# Fitting a nanobody to a DUF4258 domain

A surface that mixes greasy side chains with charged and polar ones poses a chemical problem: a binder must cover the first kind without stripping the second of water and leaving it unpaired. The site on this target, a DUF4258 domain-containing protein from the DPANN group, is such a mixture, spread across helix, strands and loops.

Target sequence: MRIIITNHANERMRLYNISKAQVFEAINTPDNVILGHSGRKIAQKRINSHILRIIIEERYGITKVITVYKAGSDRYEV

Starting nanobody: EVQLVESGGGLVQPGGSLTLSCAASGSISSNSNMAWYRQAPGKKRELVAGIFSDGMAVYADSVKGRFTISRDNAKNSVYLQMNSLRAEDTAVYYCAVKDSSRLGRVHWGQGTLVTVSS

Every structure and outcome here comes from a model that predicts structures, and nothing has been measured. Residues are numbered sequentially along each chain, without an antibody numbering scheme.

In the starting complex, the binder's N33, A35, L47, F52 and V58 gather around the target's helical F24. The binder's N31 and S53 hydrogen-bond to the backbone of target M1, while its N33 and K98 meet target N28. Each mutant is compared with the parent sequence, meaning the best design up to that point.

1. The binder's R102, in CDR3, has no steady contact with the target. What effect does R102I have on binding? Predicted binding improves greatly, and this mutant becomes the parent sequence. The isoleucine nestles against target I27, V33, K41, A43, I56 and E58, and its backbone hydrogen-bonds to E58. Binder L103 also reaches target K41, while binder L47 lets go of target A21. A branched hydrocarbon probably suits this largely greasy patch far better than a charged arginine does.

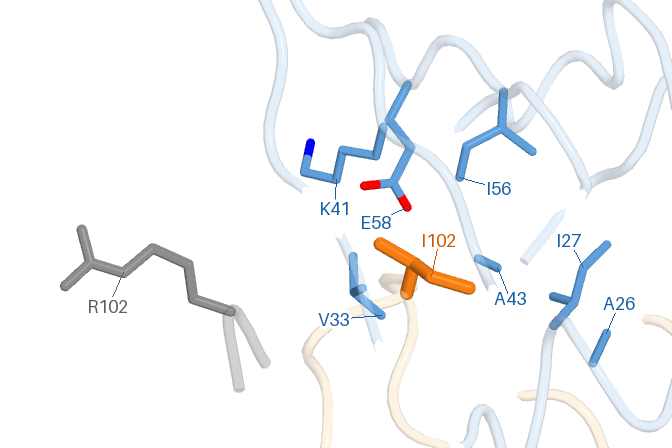
R102I near target I27, V33, K41, I56 and E58, with the old binder laid onto the new pose, the old side chain in gray, the new one in orange and target residues in blue. Here and below, any dashes link polar atoms that lie close in one sampled model; the description keeps to bonds found in a majority of the models.

2. The binder's K98, also in CDR3, rests against target N28. Is it true that K98N would impair recognition of the target? It is: recognition is predicted to be badly impaired, and the lysine stays. Asparagine only grazes target M1, I27 and N28, which suggests that it cannot supply the packing of lysine's long chain.

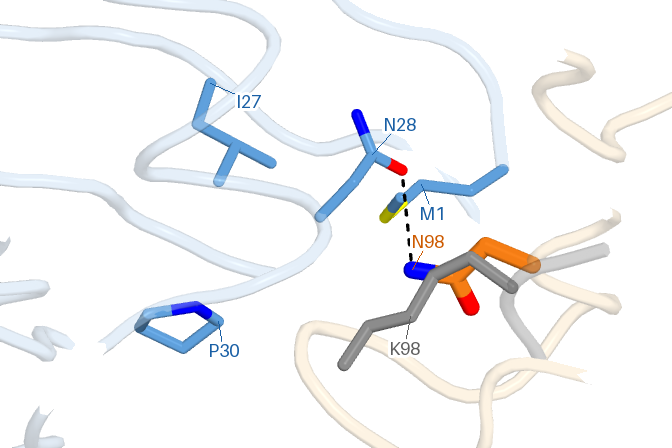
K98N with target M1, I27, N28 and P30.

3. Threonine offers a small, branched alternative to the binder lysine that lies on target N28. Does K98T leave binding intact? No, it severely impairs modelled binding and is dropped. The mutant has no reliable placement on the target, so there are no new contacts to read. Lost reach or lost charge could be responsible.

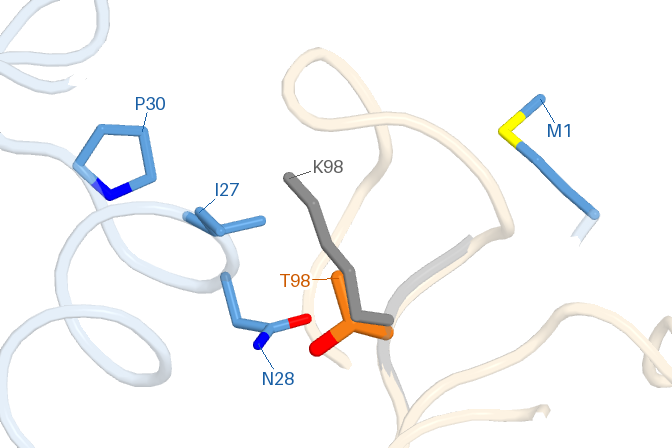
K98T with target M1, I27, N28 and P30.

4. The binder's M34, in CDR1, hardly meets target F24. Does M34W strengthen binding? No, predicted binding stays about the same, and the parent sequence keeps methionine. Tryptophan makes equally little contact with F24. This side chain probably points away from the interface, where extra bulk offers the target nothing.

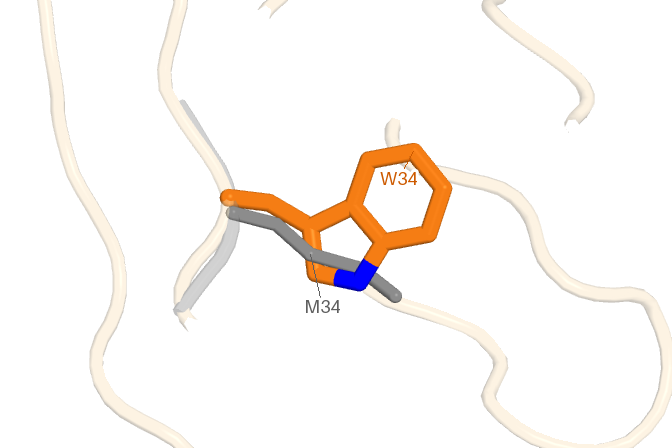
M34W, with no target residue near enough to be drawn.

5. The binder's I51, in CDR2, has only a glancing contact with target F24. How does I51W change binding? It erodes predicted binding, and the swap is not kept. Tryptophan still only brushes F24, and binder N31 gains a hydrogen bond to target R2. These contacts do not explain the loss, which may arise within the nanobody itself.

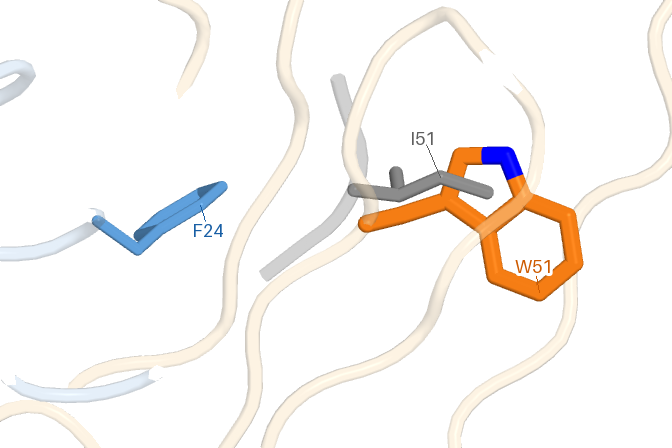
I51W with target F24.

6. The binder's F52, next along CDR2, lies against target I3 and F24. How would you describe the effect of F52W? Computed binding improves, and the swap joins R102I in the parent sequence. Tryptophan keeps both contacts and adds target I27. Elsewhere, binder L47 regains target A21 and binder V106 meets target T29, while binder I102 loses target A43. The larger ring plausibly covers more of the hydrophobic surface between strand and helix.

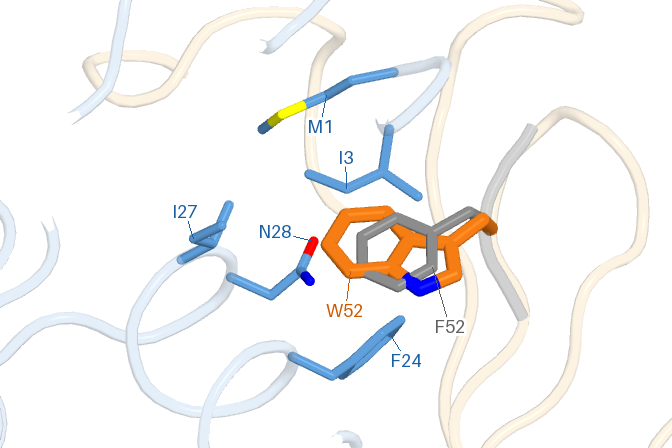
F52W with target M1, I3, F24, I27 and N28.

7. The binder's I51 still scarcely reaches target F24. Would I51F impair recognition? Yes, the prediction is far worse, and isoleucine remains. The nanobody takes a different pose, in which the backbone of F51 hydrogen-bonds to target R59 and Y60. The ring may disturb the shape of CDR2, and new hydrogen bonds in another pose need not make up for the original fit.

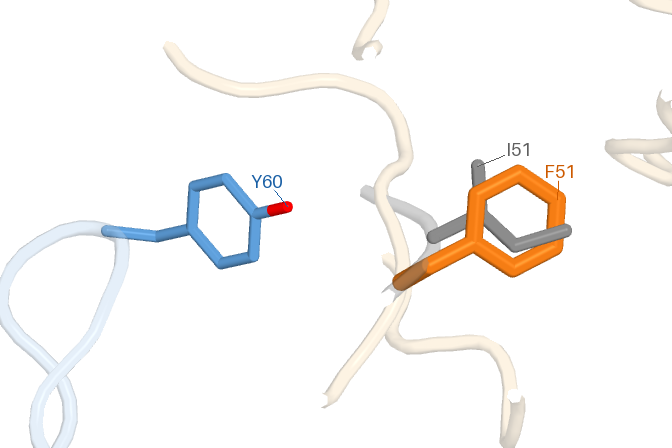
I51F with target Y60, the old binder laid onto the new pose.

8. The binder's G50, in CDR2, makes only faint contact with target F24. Does G50Q leave binding intact? No, predicted binding falls sharply, so glycine is retained. No dependable complex emerges. With neighbouring binder residues already clustered around F24, there may be no room for a glutamine side chain.

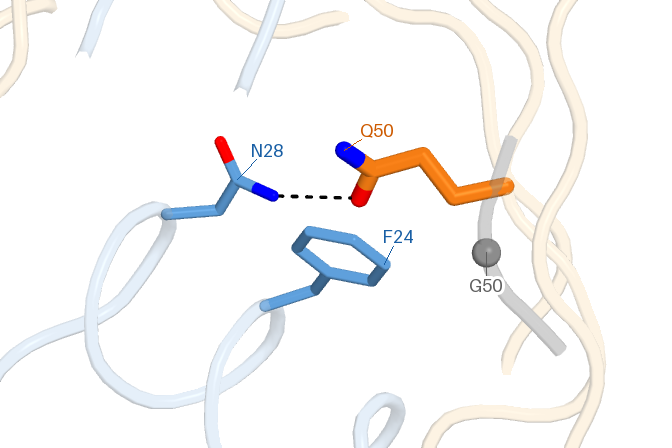
G50Q with target F24 and N28.

9. In the current parent sequence, binder K98 leans on both M1 and N28 of the target. Does K98Q strengthen binding? No, binding is expected to be much weaker, and the swap is discarded. The model cannot settle on a pose. Glutamine is longer than asparagine or threonine yet also fares badly, so lysine's full length, its positive charge or both seem to matter.

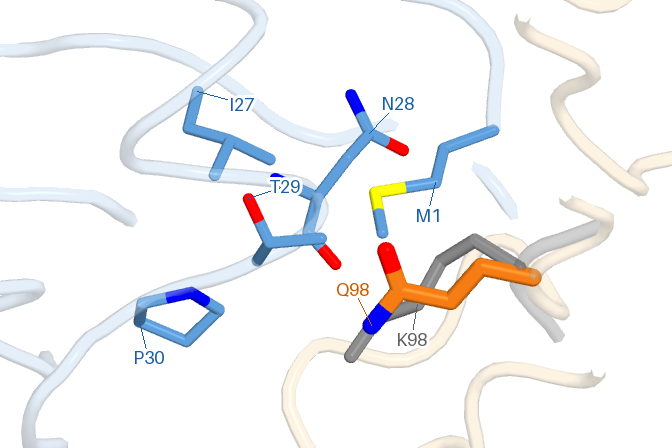
K98Q laid onto the earlier design's pose, with target M1, I27, N28, T29 and P30.

10. Leucine has the same atoms as the binder's I51, which lies at the fringe of target F24. What does I51L do to binding? It erodes modelled binding severely, and the parent sequence stands. No trustworthy pose is found. Because tryptophan, phenylalanine and leucine all do worse, size alone cannot be the reason. Isoleucine's branch close to the backbone may help hold CDR2 in shape.

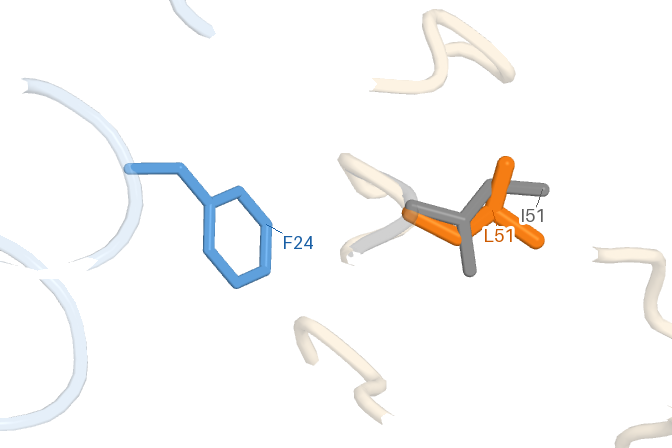
I51L laid onto the earlier design's pose, with target F24.

11. The binder's S101, in CDR3, skims target M1 and E58. What is the effect of S101K? Predicted binding is essentially unaltered, and serine stays. Lysine touches the same two residues just as lightly. An opposite charge nearby does not guarantee a useful salt bridge, and this side chain probably remains mostly in water.

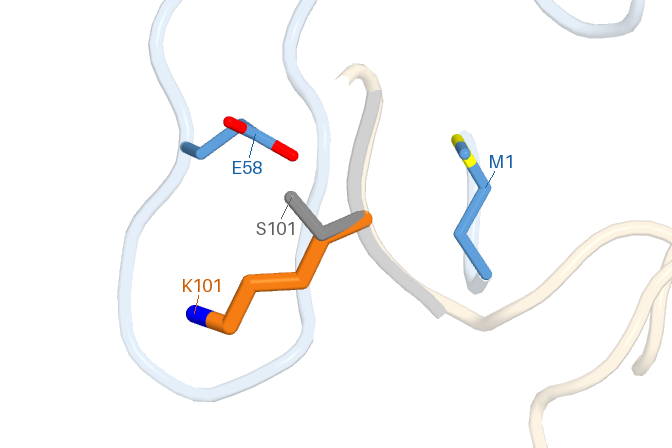
S101K with target M1 and E58.

12. The binder's V58, in CDR2, sits against K20, A21 and F24 on the target helix. Is it fair to say that V58W would impair recognition? Yes, computed recognition suffers greatly, and valine is kept. The mutant finds no convincing placement. Valine apparently fills the available space, so a bulky ring could push the helix away.

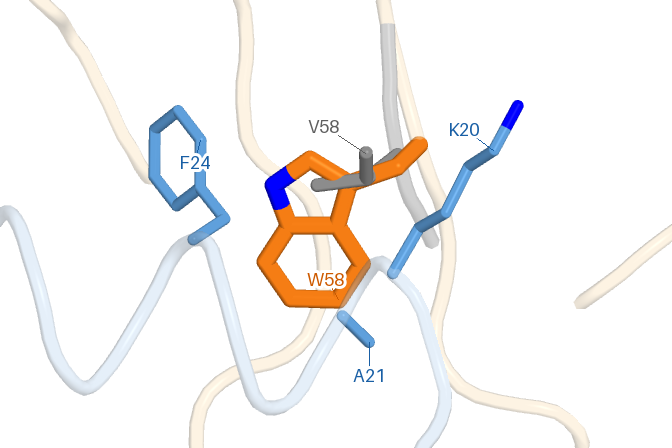
V58W with target K20, A21 and F24.

13. The binder's Y59, in CDR2, makes marginal contact with target A21. Does binding survive Y59I? Yes, it is essentially untouched in the prediction, and the swap is not carried forward. Isoleucine is just as peripheral to A21, suggesting that the interface makes little use of the tyrosine's ring or hydroxyl.

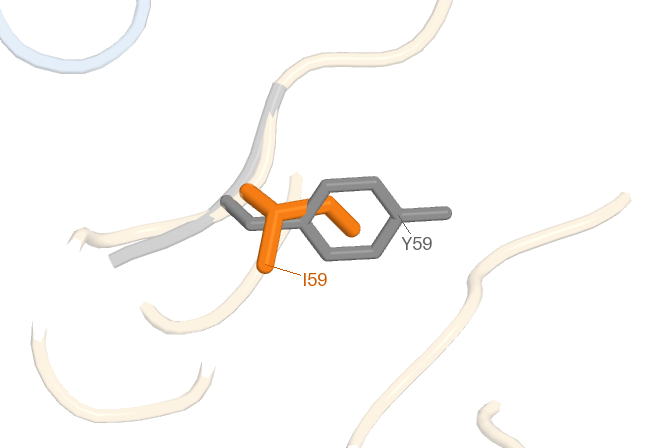
Y59I, with no target residue close enough to appear.

14. The binder's N33, in CDR1, contacts target M1, F24 and N28, and hydrogen-bonds to N28 and the backbone of M1. Does N33D tighten binding? No, predicted binding becomes much weaker, and asparagine stays. There is no reliable pose to inspect. Aspartate has nearly the same shape, but it lacks the amide's hydrogen-bond donor and would probably place a negative charge in a sheltered spot.

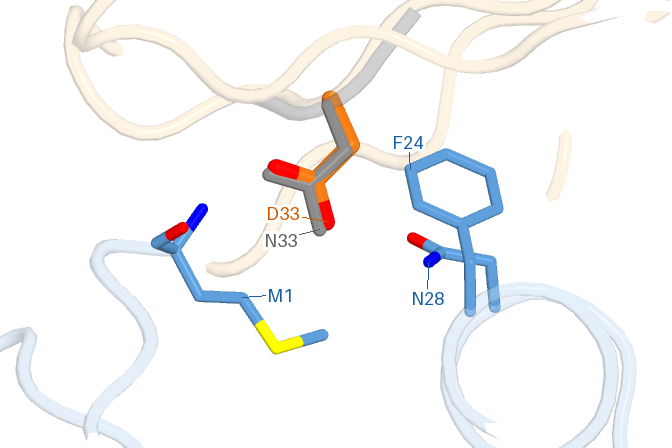
N33D laid onto the earlier design's pose, with target M1, F24 and N28.

15. The binder's L103, in CDR3, rests on target V33 and K41. How does L103F change binding? It leaves modelled binding about as it is, and leucine remains. Phenylalanine keeps both contacts and adds target L35. The extra contact may be too exposed to contribute much.

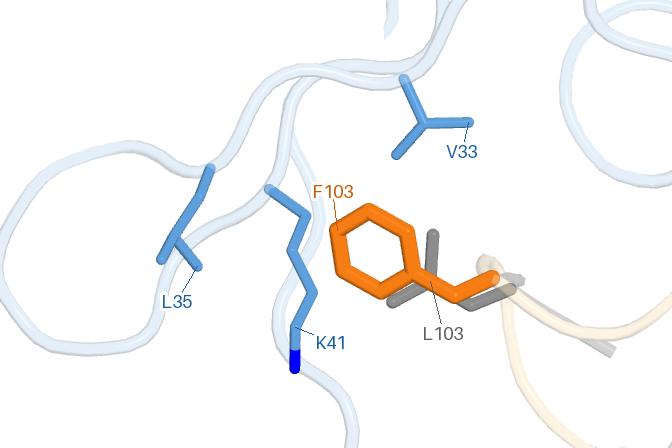
L103F with target V33, L35 and K41.

16. The binder's N31, in CDR1, shares a backbone-to-backbone hydrogen bond with target M1. How would you characterise the effect of N31L? Expected binding is much the same, so the parent sequence is unchanged. Leucine preserves the bond, which probably explains the tolerance: the main chain supplies it with either side chain attached.

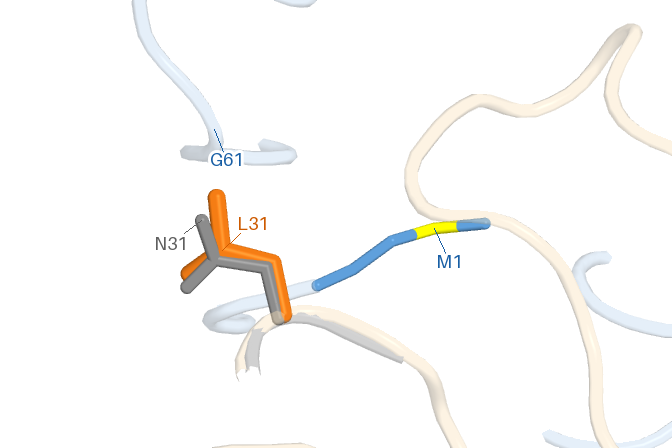
N31L with target M1 and G61.

17. The binder's S100, in CDR3, only brushes target M1. Is it true that S100G would impair recognition? It is not: recognition is predicted to improve, and the swap enters the parent sequence. Glycine touches M1 just as faintly, so its contacts do not explain the gain. Its greater backbone freedom might let CDR3 seat I102 with less strain.

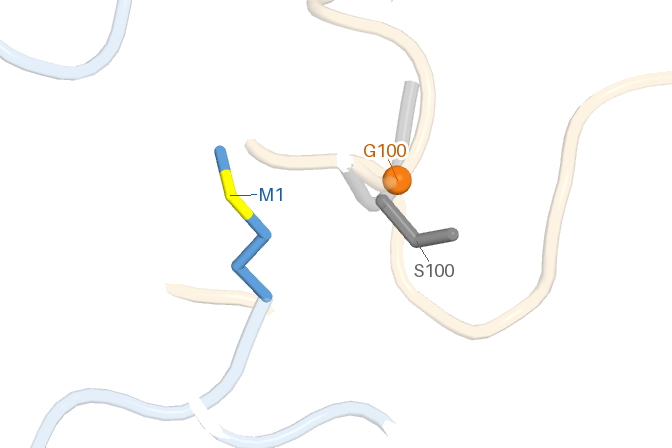
S100G with target M1.

The best design of the series carries F52W/S100G/R102I. It is predicted to bind far better than the start, and its interface is modelled with confidence.

Final nanobody: EVQLVESGGGLVQPGGSLTLSCAASGSISSNSNMAWYRQAPGKKRELVAGIWSDGMAVYADSVKGRFTISRDNAKNSVYLQMNSLRAEDTAVYYCAVKDGSILGRVHWGQGTLVTVSS

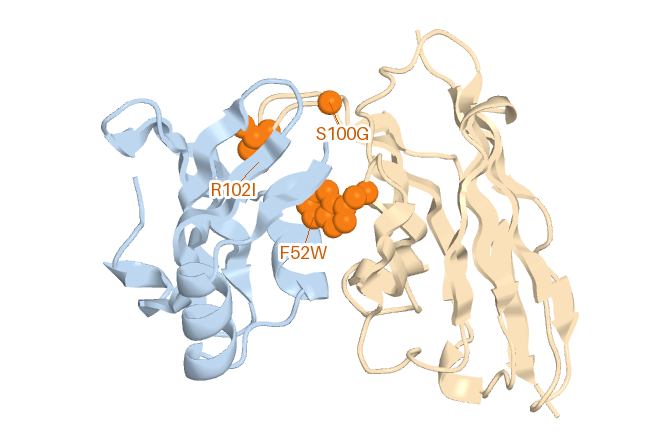
The whole final complex, with the target in pale blue, the binder in pale orange and the changes F52W/S100G/R102I marked by orange spheres.

The predictions favor a binder that covers two neighbouring hydrophobic areas. Isoleucine at binder position 102 fits among target I27, V33 and I56, while tryptophan at 52 spans target M1, I3, F24 and I27. The binder's A35, L47 and compact V58 complete the packing around target F24. Beside this, the models favor a neutral amide at binder position 33, which hydrogen-bonds to target M1 and N28, and a long, positive lysine at 98 against the same pair.

They also favor binder residues that hardly touch the target, namely G50, I51 and G100, probably for clearance or loop shape. The swaps tried at binder positions 31, 34, 59, 101 and 103 make little predicted difference. The changes to avoid, by these predictions, are a return to arginine at 102, an acid at 33, shorter neutral side chains at 98, substantial bulk at 50 or 58, and replacement of I51 by an aromatic residue or even by leucine.